Substitutions in a nanobody against a lipoprotein SmpA/OmlA domain-containing protein

The target is a lipoprotein SmpA/OmlA domain-containing protein from Omnitrophica bacterium: MRRTLLIGLAVMCVAGCQTSKPLHVAAKDVRTAYVRQNPQLESPVKRAIRGGRVIPGMSKDDVEASWGEPYLRGGSRWEYRGWRNIYILFSGDRVTSVNFYSNL

The starting nanobody, numbered sequentially along its chain, is: QVKLEESGGGLVQAGGSLRLSCAASGRIDSNFYLGWFRQTPGKERELVAAIWWGGGNTHYADSVKGRFTISRDNAKSTVYLQMNSLKPEDTAVYYCAARDVKTQKTYWGPGTQVTVSS

The predicted pose of the binder on its target:
């Protein structure tokens, strides 16, 4: 995961917030209900899902709860499409990185 | 291919309003998102507002919610940004952008300067 995008965006919602996620994320009520149904999630993960974000350590179910269906679902690599080209890498069920290929 | 041209920028007093227009030439279909980015010297472009050409869903930066409104006119292939309650921190070059989600290409306009004086 790119540290720069997450650190800067957590406190202030600048231009990078919307370009570090797909153009469509899961609906807010879906994300909120998922977090309520999963009280055992770590606090950073709960905050990420509520905010429609993806961070390392999230499960595949957590990612879908936050961003919805990927554009292309591979075994260890999922593709999402937003203003940037977005790929999530997994080790087993856990996010290891979120990668962005185009600059703005 | 898609070409974009912005208009409506200029100098305005704080608290004032401006309306930006972006005319698109070429084929725009439901695979496209159109939007406005802005940039100040030394910073990355930031997304201000976007609209999906297919369903009309909109997105806004938190810093502009309640003050800016994106809209479109499909017949004219034009997207608008109504900017109200302008602040000096809104001063930037505003770029129209069109993102083709199918090909993952982004088309950019040349930009228009917006200057908000205190």
């Amino acid at each position: 995961m790119r540290r720069t995008l997450l650190i800067g965006l957590a406190v202030m919602c600048v231009a990078g917030c919307q370009t570090s996620k797909p153009l469509h994320v899961a609906a807010k009520d879906v994300r909120t209900a998922y977090v309520r149904q999963n009280p055992q999630l770590e606090s950073p993960v709960k905050r990420a899902i509520r905010g429609g974000r993806v961070i390392p350590g999230m499960s595949k179910d957590d990612v879908e709860a936050s961003w919805g269906e990927p554009y292309l679902r591979g075994g260890s690599r999922w593709e999402y499409r937003g203003w940037r080209n977005i790929y999530i890498l997994f080790s087993g069920d856990r996010v290891t990185s979120v990668n962005f290929y185009s600059n703005l | 291919q898609v070409k974009l041209e912005e208009s409506g920028g200029g100098l305005v007093q704080a608290g004032g309003s401006l309306r930006l227009s972006c005319a698109a030439s070429g084929r725009i279909d439901s695979n496209f998102y159109l939007g406005w980015f802005r940039q100040t010297p030394g910073k990355e472009r930031e997304l201000v507002a976007a609209i999906w050409w297919g369903g009309g869903n909109t997105h806004y930066a938190d810093s502009v919610k309640g003050r800016f409104t994106i809209s479109r006119d499909n017949a004219k292939s034009t997207v608008y940004l109504q900017m109200n309650s302008l602040k000096p921190e809104d001063t930037a070059v505003y770029y129209c952008a069109a993102r083709d989600v199918k090909t993952q290409k982004t088309y950019w306009g040349p930009g228009t300067q917006v200057t908000v004086s205190s």

All structures and binding outcomes here are computed predictions, not measurements.

The first design is Y33W+A98K. The nanobody's Y33, in CDR1, rests against target L23, H24 and W83 and hydrogen-bonds to H24, while A98 in CDR3 only grazes W83. For this variant, we'd expect weaker binding than for the parent sequence, here the starting nanobody. No reliable complex emerges. Both substitutions add bulk near target W83, so crowding is plausible, and neither is kept.

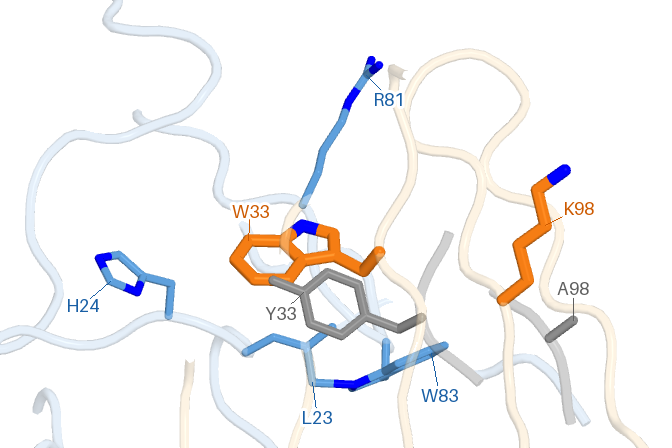
Y33W+A98K near target L23, H24, R81 and W83, with old side chains in gray, new ones in orange and target residues in blue. Each close-up shows one of several predicted models, with close polar atoms joined by dashes; the text counts only contacts that most of the models share.

A97S+R99L alters CDR3. A97 lies against target W83, as does R99, which also hydrogen-bonds to target N85 and the backbone of G82. In this variant, the predicted interaction is greatly strengthened. S97 adds a hydrogen bond to W83, and L99 sits against G82 and W83. The pose shifts, bringing nanobody H59 against target L23 and nanobody V101 against target Y71. Leucine may suit this aromatic surface better than a charged arginine, though the substitutions are not separated here. This becomes the parent sequence.

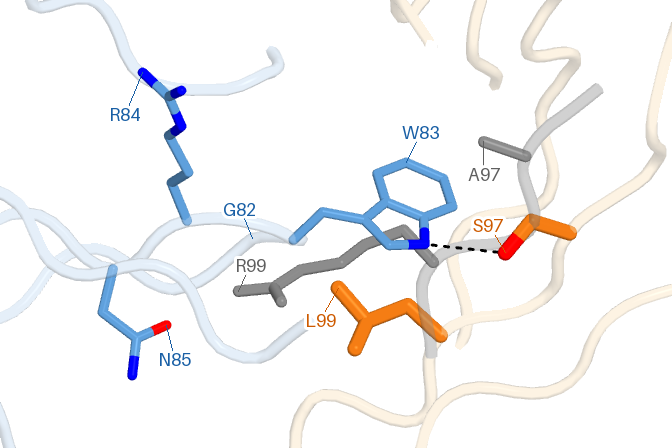
A97S+R99L beside target G82, W83, R84 and N85.

In L34I+T106N, the original residues, L34 in CDR1 and T106 in CDR3, both make only marginal contact with target W83 in the current pose. The variant's engagement with the target likely intensifies. N106 hydrogen-bonds to the backbone of target N103, while I34 remains peripheral. The new bond may help, or isoleucine may better support the nanobody's fold around the site. Both substitutions are carried forward.

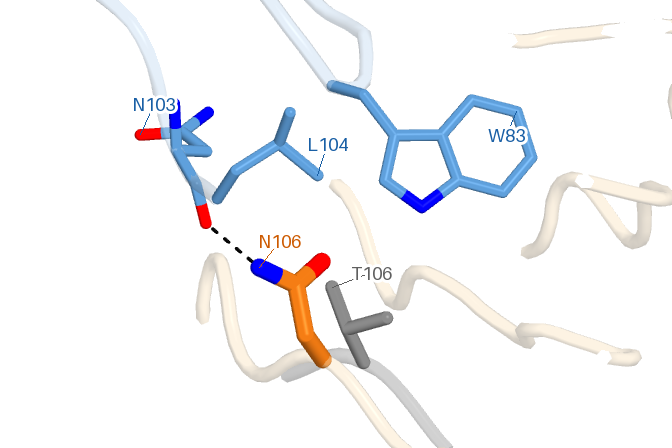
T106N with target W83, N103 and L104.

Y33F+W52F changes the aromatics around target H24. Y33 hydrogen-bonds to it and touches L23 and W83, and W52 in CDR2 leans against it. The pair is a large predicted loss for binding, with no dependable pose. Phenylalanine lacks tyrosine's hydroxyl and offers less surface than tryptophan, so the hold on H24 may loosen from both sides. The parent sequence stays.

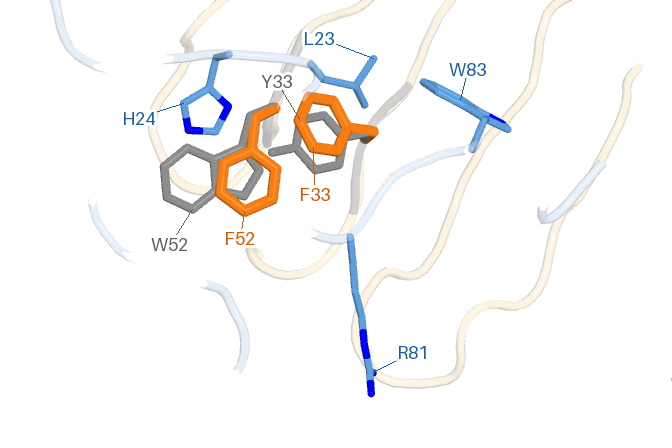
Y33F+W52F overlaid on the parent's pose, with target L23, H24, R81 and W83.

Next is H59I+K102L. H59 in CDR2 touches target L23 and hydrogen-bonds to its backbone, while K102 in CDR3 brushes target Y71 and R81. We'd expect this variant to bind far more weakly than the parent sequence, and it is dropped. Its placement on the target is uncertain. Isoleucine cannot supply histidine's side-chain hydrogen bond, a plausible cost, though the lysine's removal may also matter.

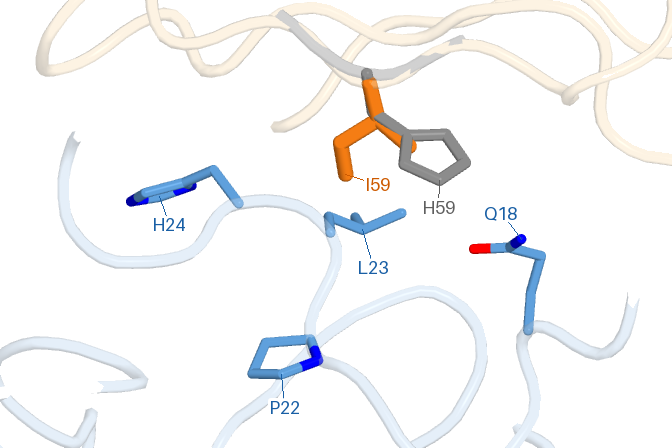
H59I overlaid on the parent's pose, near target Q18, P22, L23 and H24.

Y33F+A98N replaces the tyrosine that contacts target L23, H24 and W83, along with the alanine at the edge of W83. The modelled interaction is greatly weakened, no clear binding mode appears, and the variant is set aside. Y33F has now fared poorly with different partners, which suggests that the hydroxyl's bond to H24 is useful, but does not isolate its effect.

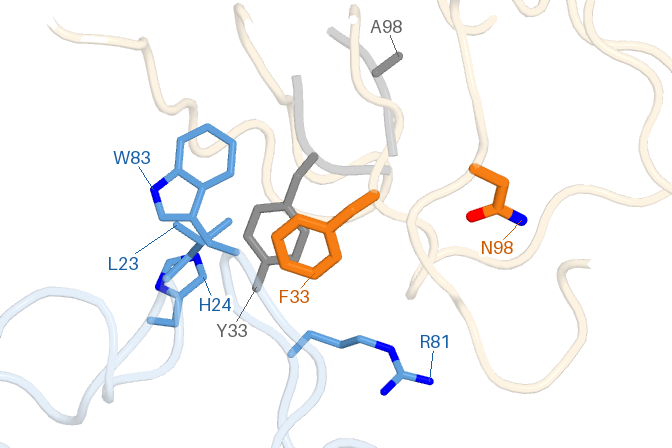
Y33F+A98N among target L23, H24, R81 and W83.

K102I+N106L makes CDR3 more hydrophobic. K102 lightly touches target Y71 and R81, and N106 bonds to the backbone of target N103. Engagement likely fades sharply. I102 finds no lasting contact, L106 settles against target W83, and the pose shifts. Contacts form with target L104, H24 and E69, but nanobody Y33 loses its bond to H24, N57 leaves H24, and L47 leaves W83. The new packing seems a poor exchange, and the parent sequence is retained.

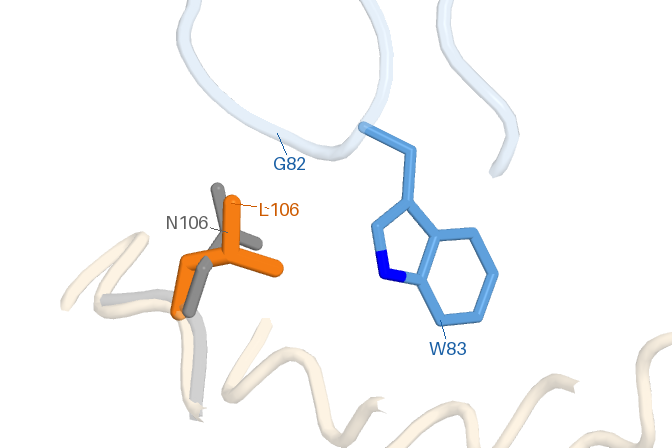
N106L beside target G82 and W83, with the parent laid onto the variant's pose.

Y33M+Q104E involves both ends of the interface. Y33 meets target L23, H24 and W83, while Q104 in CDR3 lies along target R81 and hydrogen-bonds to N85 and N103. This is predicted to be a major loss for binding, and is not kept. The complex is poorly defined. Glutamate might seem a match for R81, but it cannot donate hydrogen bonds as glutamine does, and methionine gives up the ring and hydroxyl at 33. Either could be responsible.

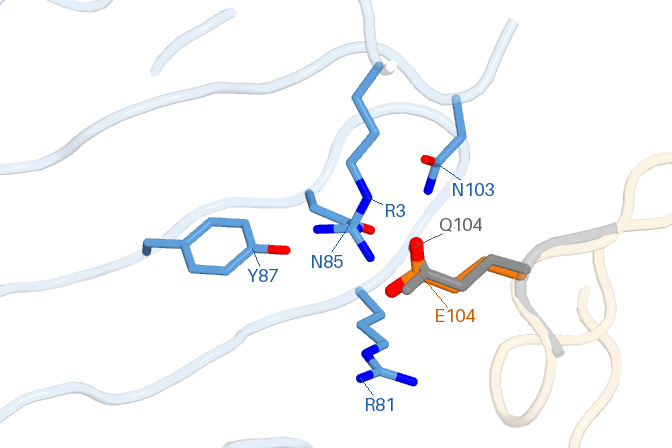
Q104E overlaid on the parent's pose, with target R81, N85, Y87 and N103.

Y33W+A50V enlarges residues that flank target W83: Y33, which also contacts L23 and H24, and A50 in CDR2. For this variant, we'd expect much weaker binding than for the parent sequence, which stays. No trustworthy pose is found. The space around W83 may be too tight for the extra atoms, and tryptophan probably cannot reproduce tyrosine's bond to H24.

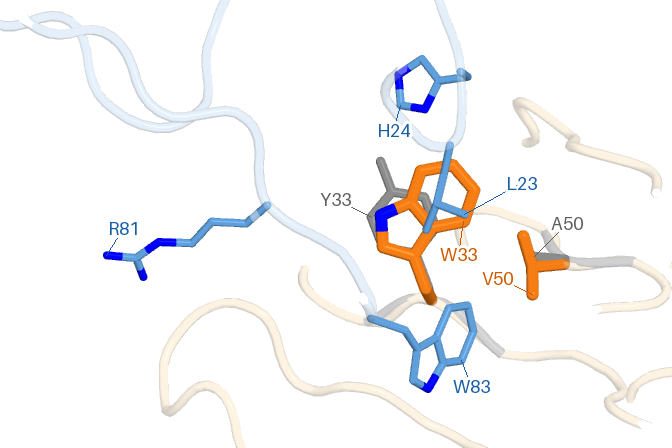
Y33W+A50V overlaid on the parent's pose, near target L23, H24, R81 and W83.

N31Y+Y33L lies within CDR1. N31 skims target Y71, and Y33 contacts target L23, H24 and W83. The interaction is predicted to weaken. Y31 now rests on Y71, and L33 keeps L23 and W83 but loses H24. Nanobody W52 and the backbone of N57 form hydrogen bonds to H24 instead, and L47 reaches L23. The complex can therefore form without tyrosine at 33, although these replacements apparently compensate only in part. The variant is not adopted.

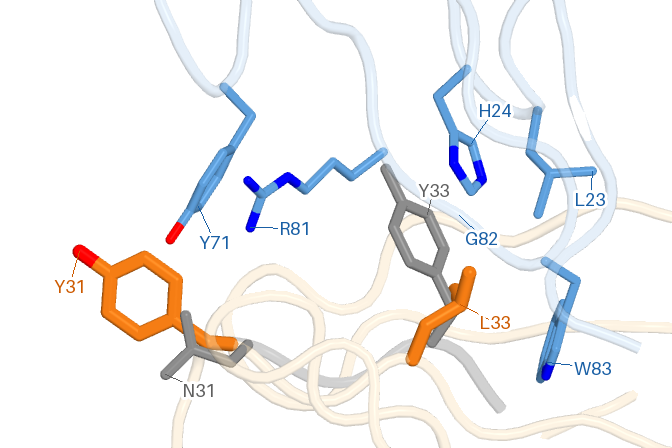
N31Y+Y33L with target L23, H24, Y71 and W83.

In G35K+S97I, G35 in CDR1 is just within reach of target W83, and S97 both touches and hydrogen-bonds to it. The variant's engagement likely falls away steeply, and no convincing complex forms. These small residues probably leave room for the target's indole ring, which a long lysine or a branched isoleucine could fill. Neither substitution is retained.

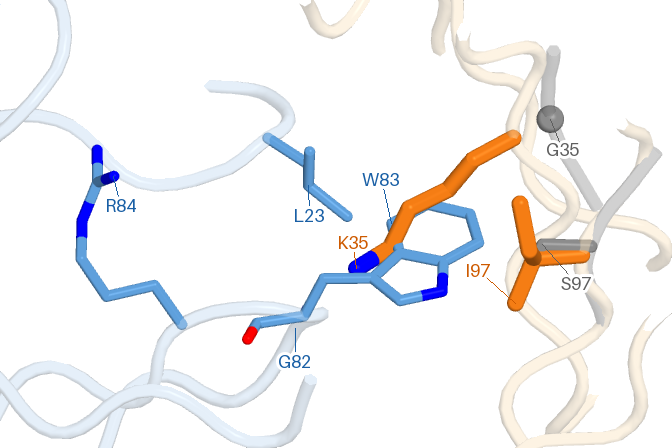
G35K+S97I overlaid on the parent's pose, around target L23, G82, W83 and R84.

Y33N+N106M replaces Y33, the partner of target L23, H24 and W83, and N106, which bonds to the backbone of target N103. It is a large computed loss for binding. The nanobody adopts a different pose, with N33 touching W83 and bonding to its backbone, and M106 against target T19, W83 and R84. With neither L23 nor H24 held by position 33, these contacts seem to belong to a poorer arrangement. The parent sequence stands.

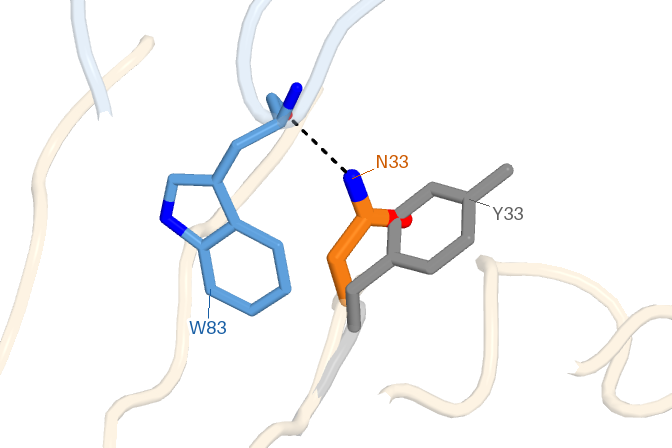
Y33N beside target W83, with the parent laid onto the variant's pose.

A50M+L99S changes A50, which touches target W83, and L99, which covers target G82 and W83. We'd expect binding far below that of the parent sequence, so the pair is discarded. The pose is unresolved. Methionine may crowd the tryptophan, as valine may have done at 50, while serine removes most of the nonpolar surface that leucine offers it.

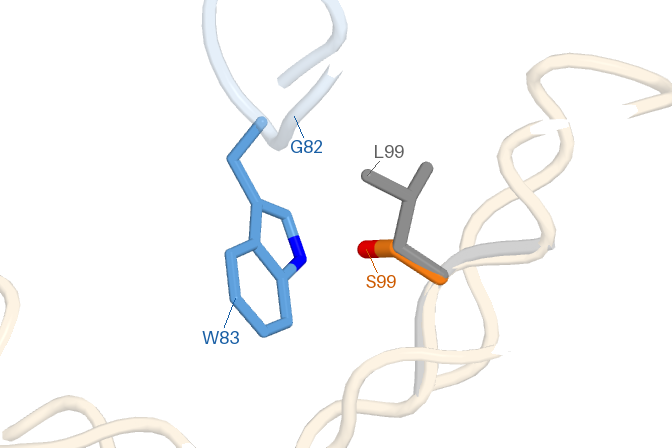
L99S overlaid on the parent's pose, beside target G82 and W83.

S97V+N106Y replaces the CDR3 side chains that hydrogen-bond to target W83 and the backbone of target N103, respectively. In this variant, the predicted interaction is severely weakened, with no settled binding mode. Valine, like isoleucine, branches close to the backbone and may not fit beside W83, and tyrosine adds considerable bulk nearby. The parent sequence is unchanged.

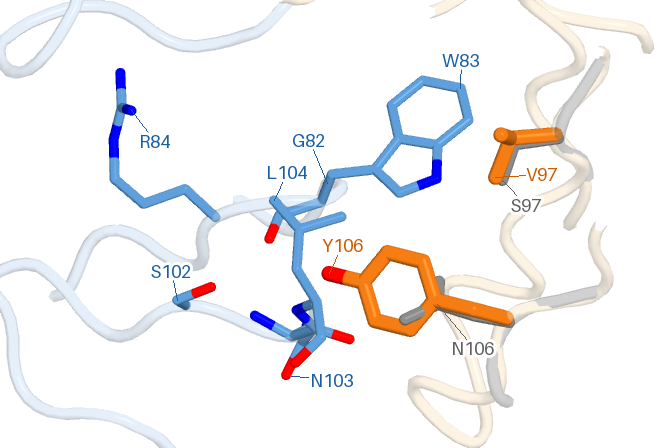
S97V+N106Y overlaid on the parent's pose, near target G82, W83, N103 and L104.

S97A+N106T returns the same positions to their starting residues, removing serine's hydrogen bond to target W83 and asparagine's to target N103. Engagement with the target likely intensifies. A97 still lies against W83, and T106 now both touches and hydrogen-bonds to it, although nanobody A50 loses contact with W83 and Q104 loses its bond to N103. Threonine may take over serine's polar role while adding some packing. This becomes the parent sequence. It differs from the start only by L34I+R99L, so the earlier predicted gains can be had without S97 or N106.

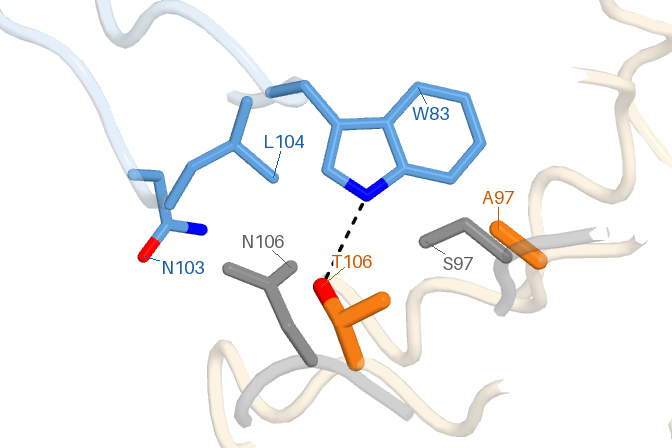
S97A+N106T with target W83, N103 and L104.

A98L+Q104R changes A98, on the fringe of target W83, and Q104, which lies along target R81 and bonds to N85. The combination is a heavy predicted loss for binding. L98 still makes little contact. R104 stays against R81 but no longer bonds to N85, and it brings like charges close together. Repulsion and the missing bond are likely contributors, though leucine could also disturb CDR3. Neither is carried forward.

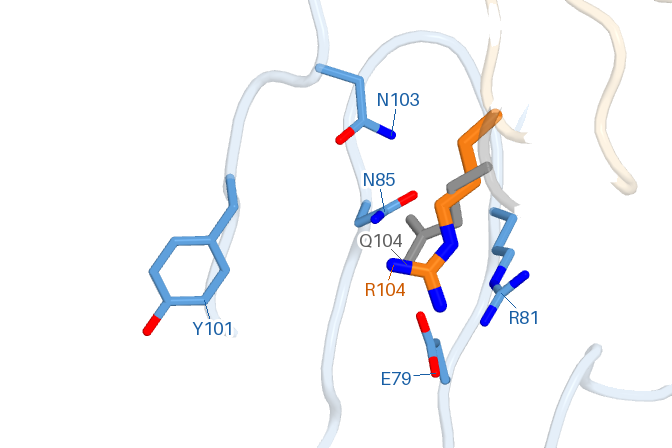
Q104R among target E79, R81, N85, Y101 and N103.

W52S+Q104Y replaces the tryptophan against target H24 and the glutamine that meets target R81 and N85. For this variant, we'd expect binding to be much weaker, and the parent sequence is kept. No credible pose results. Serine removes a broad surface from beside H24. Tyrosine joins glutamate and arginine in faring poorly at 104, consistent with a preference for a neutral amide, although each comes with another substitution.

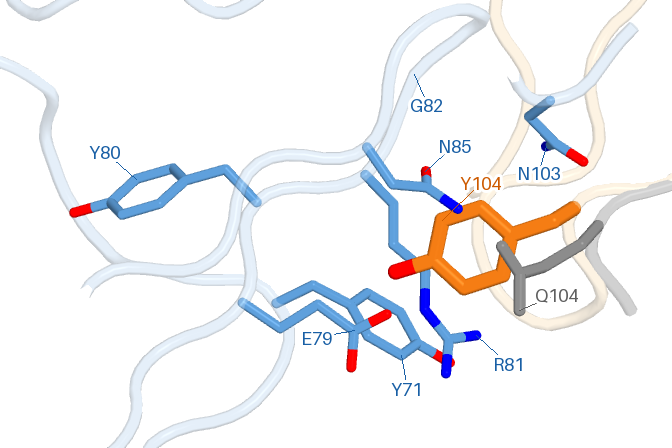
Q104Y overlaid on the parent's pose, near target E79, R81, N85 and N103.

In I34M+N57L, I34 has only slight contact with target W83, and N57 in CDR2 sits against target H24. The modelled interaction is weakened, and the variant is left behind. M34 remains marginal and L57 still touches H24, so the contacts do not explain the decline.

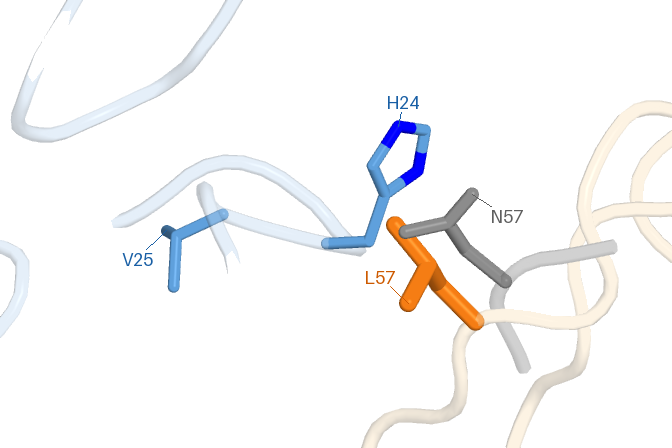
N57L beside target H24 and V25.

N57D+T106R introduces charges at N57, next to target H24, and at T106, which touches and hydrogen-bonds to target W83. Engagement likely fades substantially, and the complex cannot be placed with any certainty. Arginine is probably too long for threonine's niche, like the other large residues tried at 106, and aspartate may carry its own cost. The parent sequence stays.

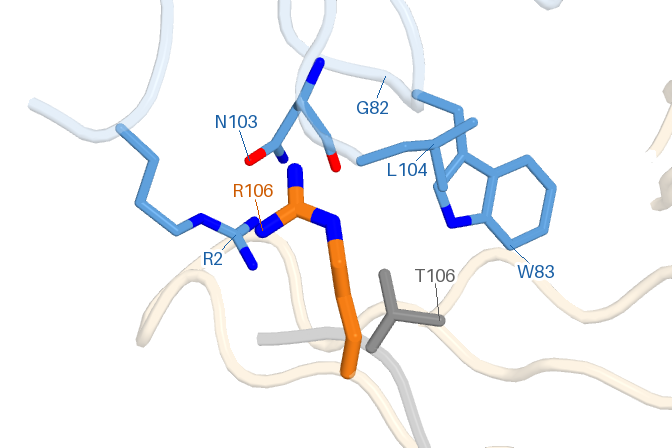
N57D+T106R is represented by T106R, overlaid on the parent's pose near target G82, W83, N103 and L104.

The best design overall is the starting nanobody with L34I+R99L. It has a confidently modelled interface and far stronger predicted binding than the start, and its sequence is: QVKLEESGGGLVQAGGSLRLSCAASGRIDSNFYIGWFRQTPGKERELVAAIWWGGGNTHYADSVKGRFTISRDNAKSTVYLQMNSLKPEDTAVYYCAALDVKTQKTYWGPGTQVTVSS

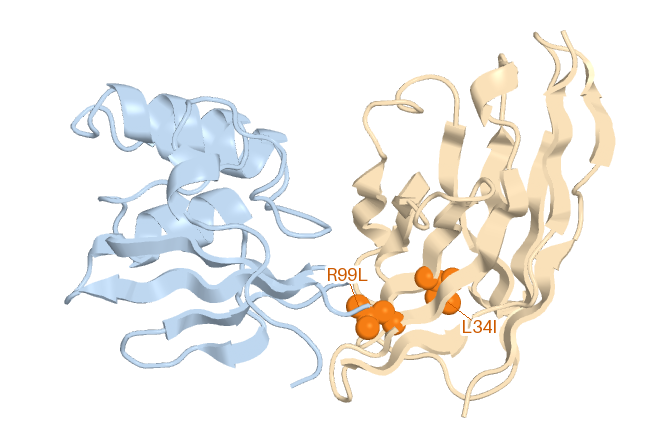
The whole final complex, with the target in pale blue, the nanobody in pale orange and side chains that differ from the start as orange spheres.

The predictions favor a nanobody that encloses W83, on a loop of the target, using Y33, framework residues F37 and L47, and A97, L99 and T106. They prefer leucine at 99, a small residue at 97, and a compact polar residue at 106, with threonine paired with A97 doing best. Isoleucine at 34 accompanies the gains, though its contribution is never isolated. At the target's L23 and H24 loop, they favor side chains that combine packing with hydrogen bonding, Y33 and H59, supported by W52 and N57. Target R81 is held by backbone hydrogen bonds from nanobody V101 and K102, with V101 also reaching target Y71. A neutral glutamine at 104 spans target R81 and N85, and nanobody F37 and W108 cover target L104.

The predictions disfavor added bulk at nanobody positions 35, 50, 97 and 98, large side chains at 106, replacement of Y33, hydrophobic replacements for K102, and charge at 104, particularly a positive one beside target R81. Because every design changes a pair of residues, these preferences are firmer as patterns than as verdicts on any single substitution.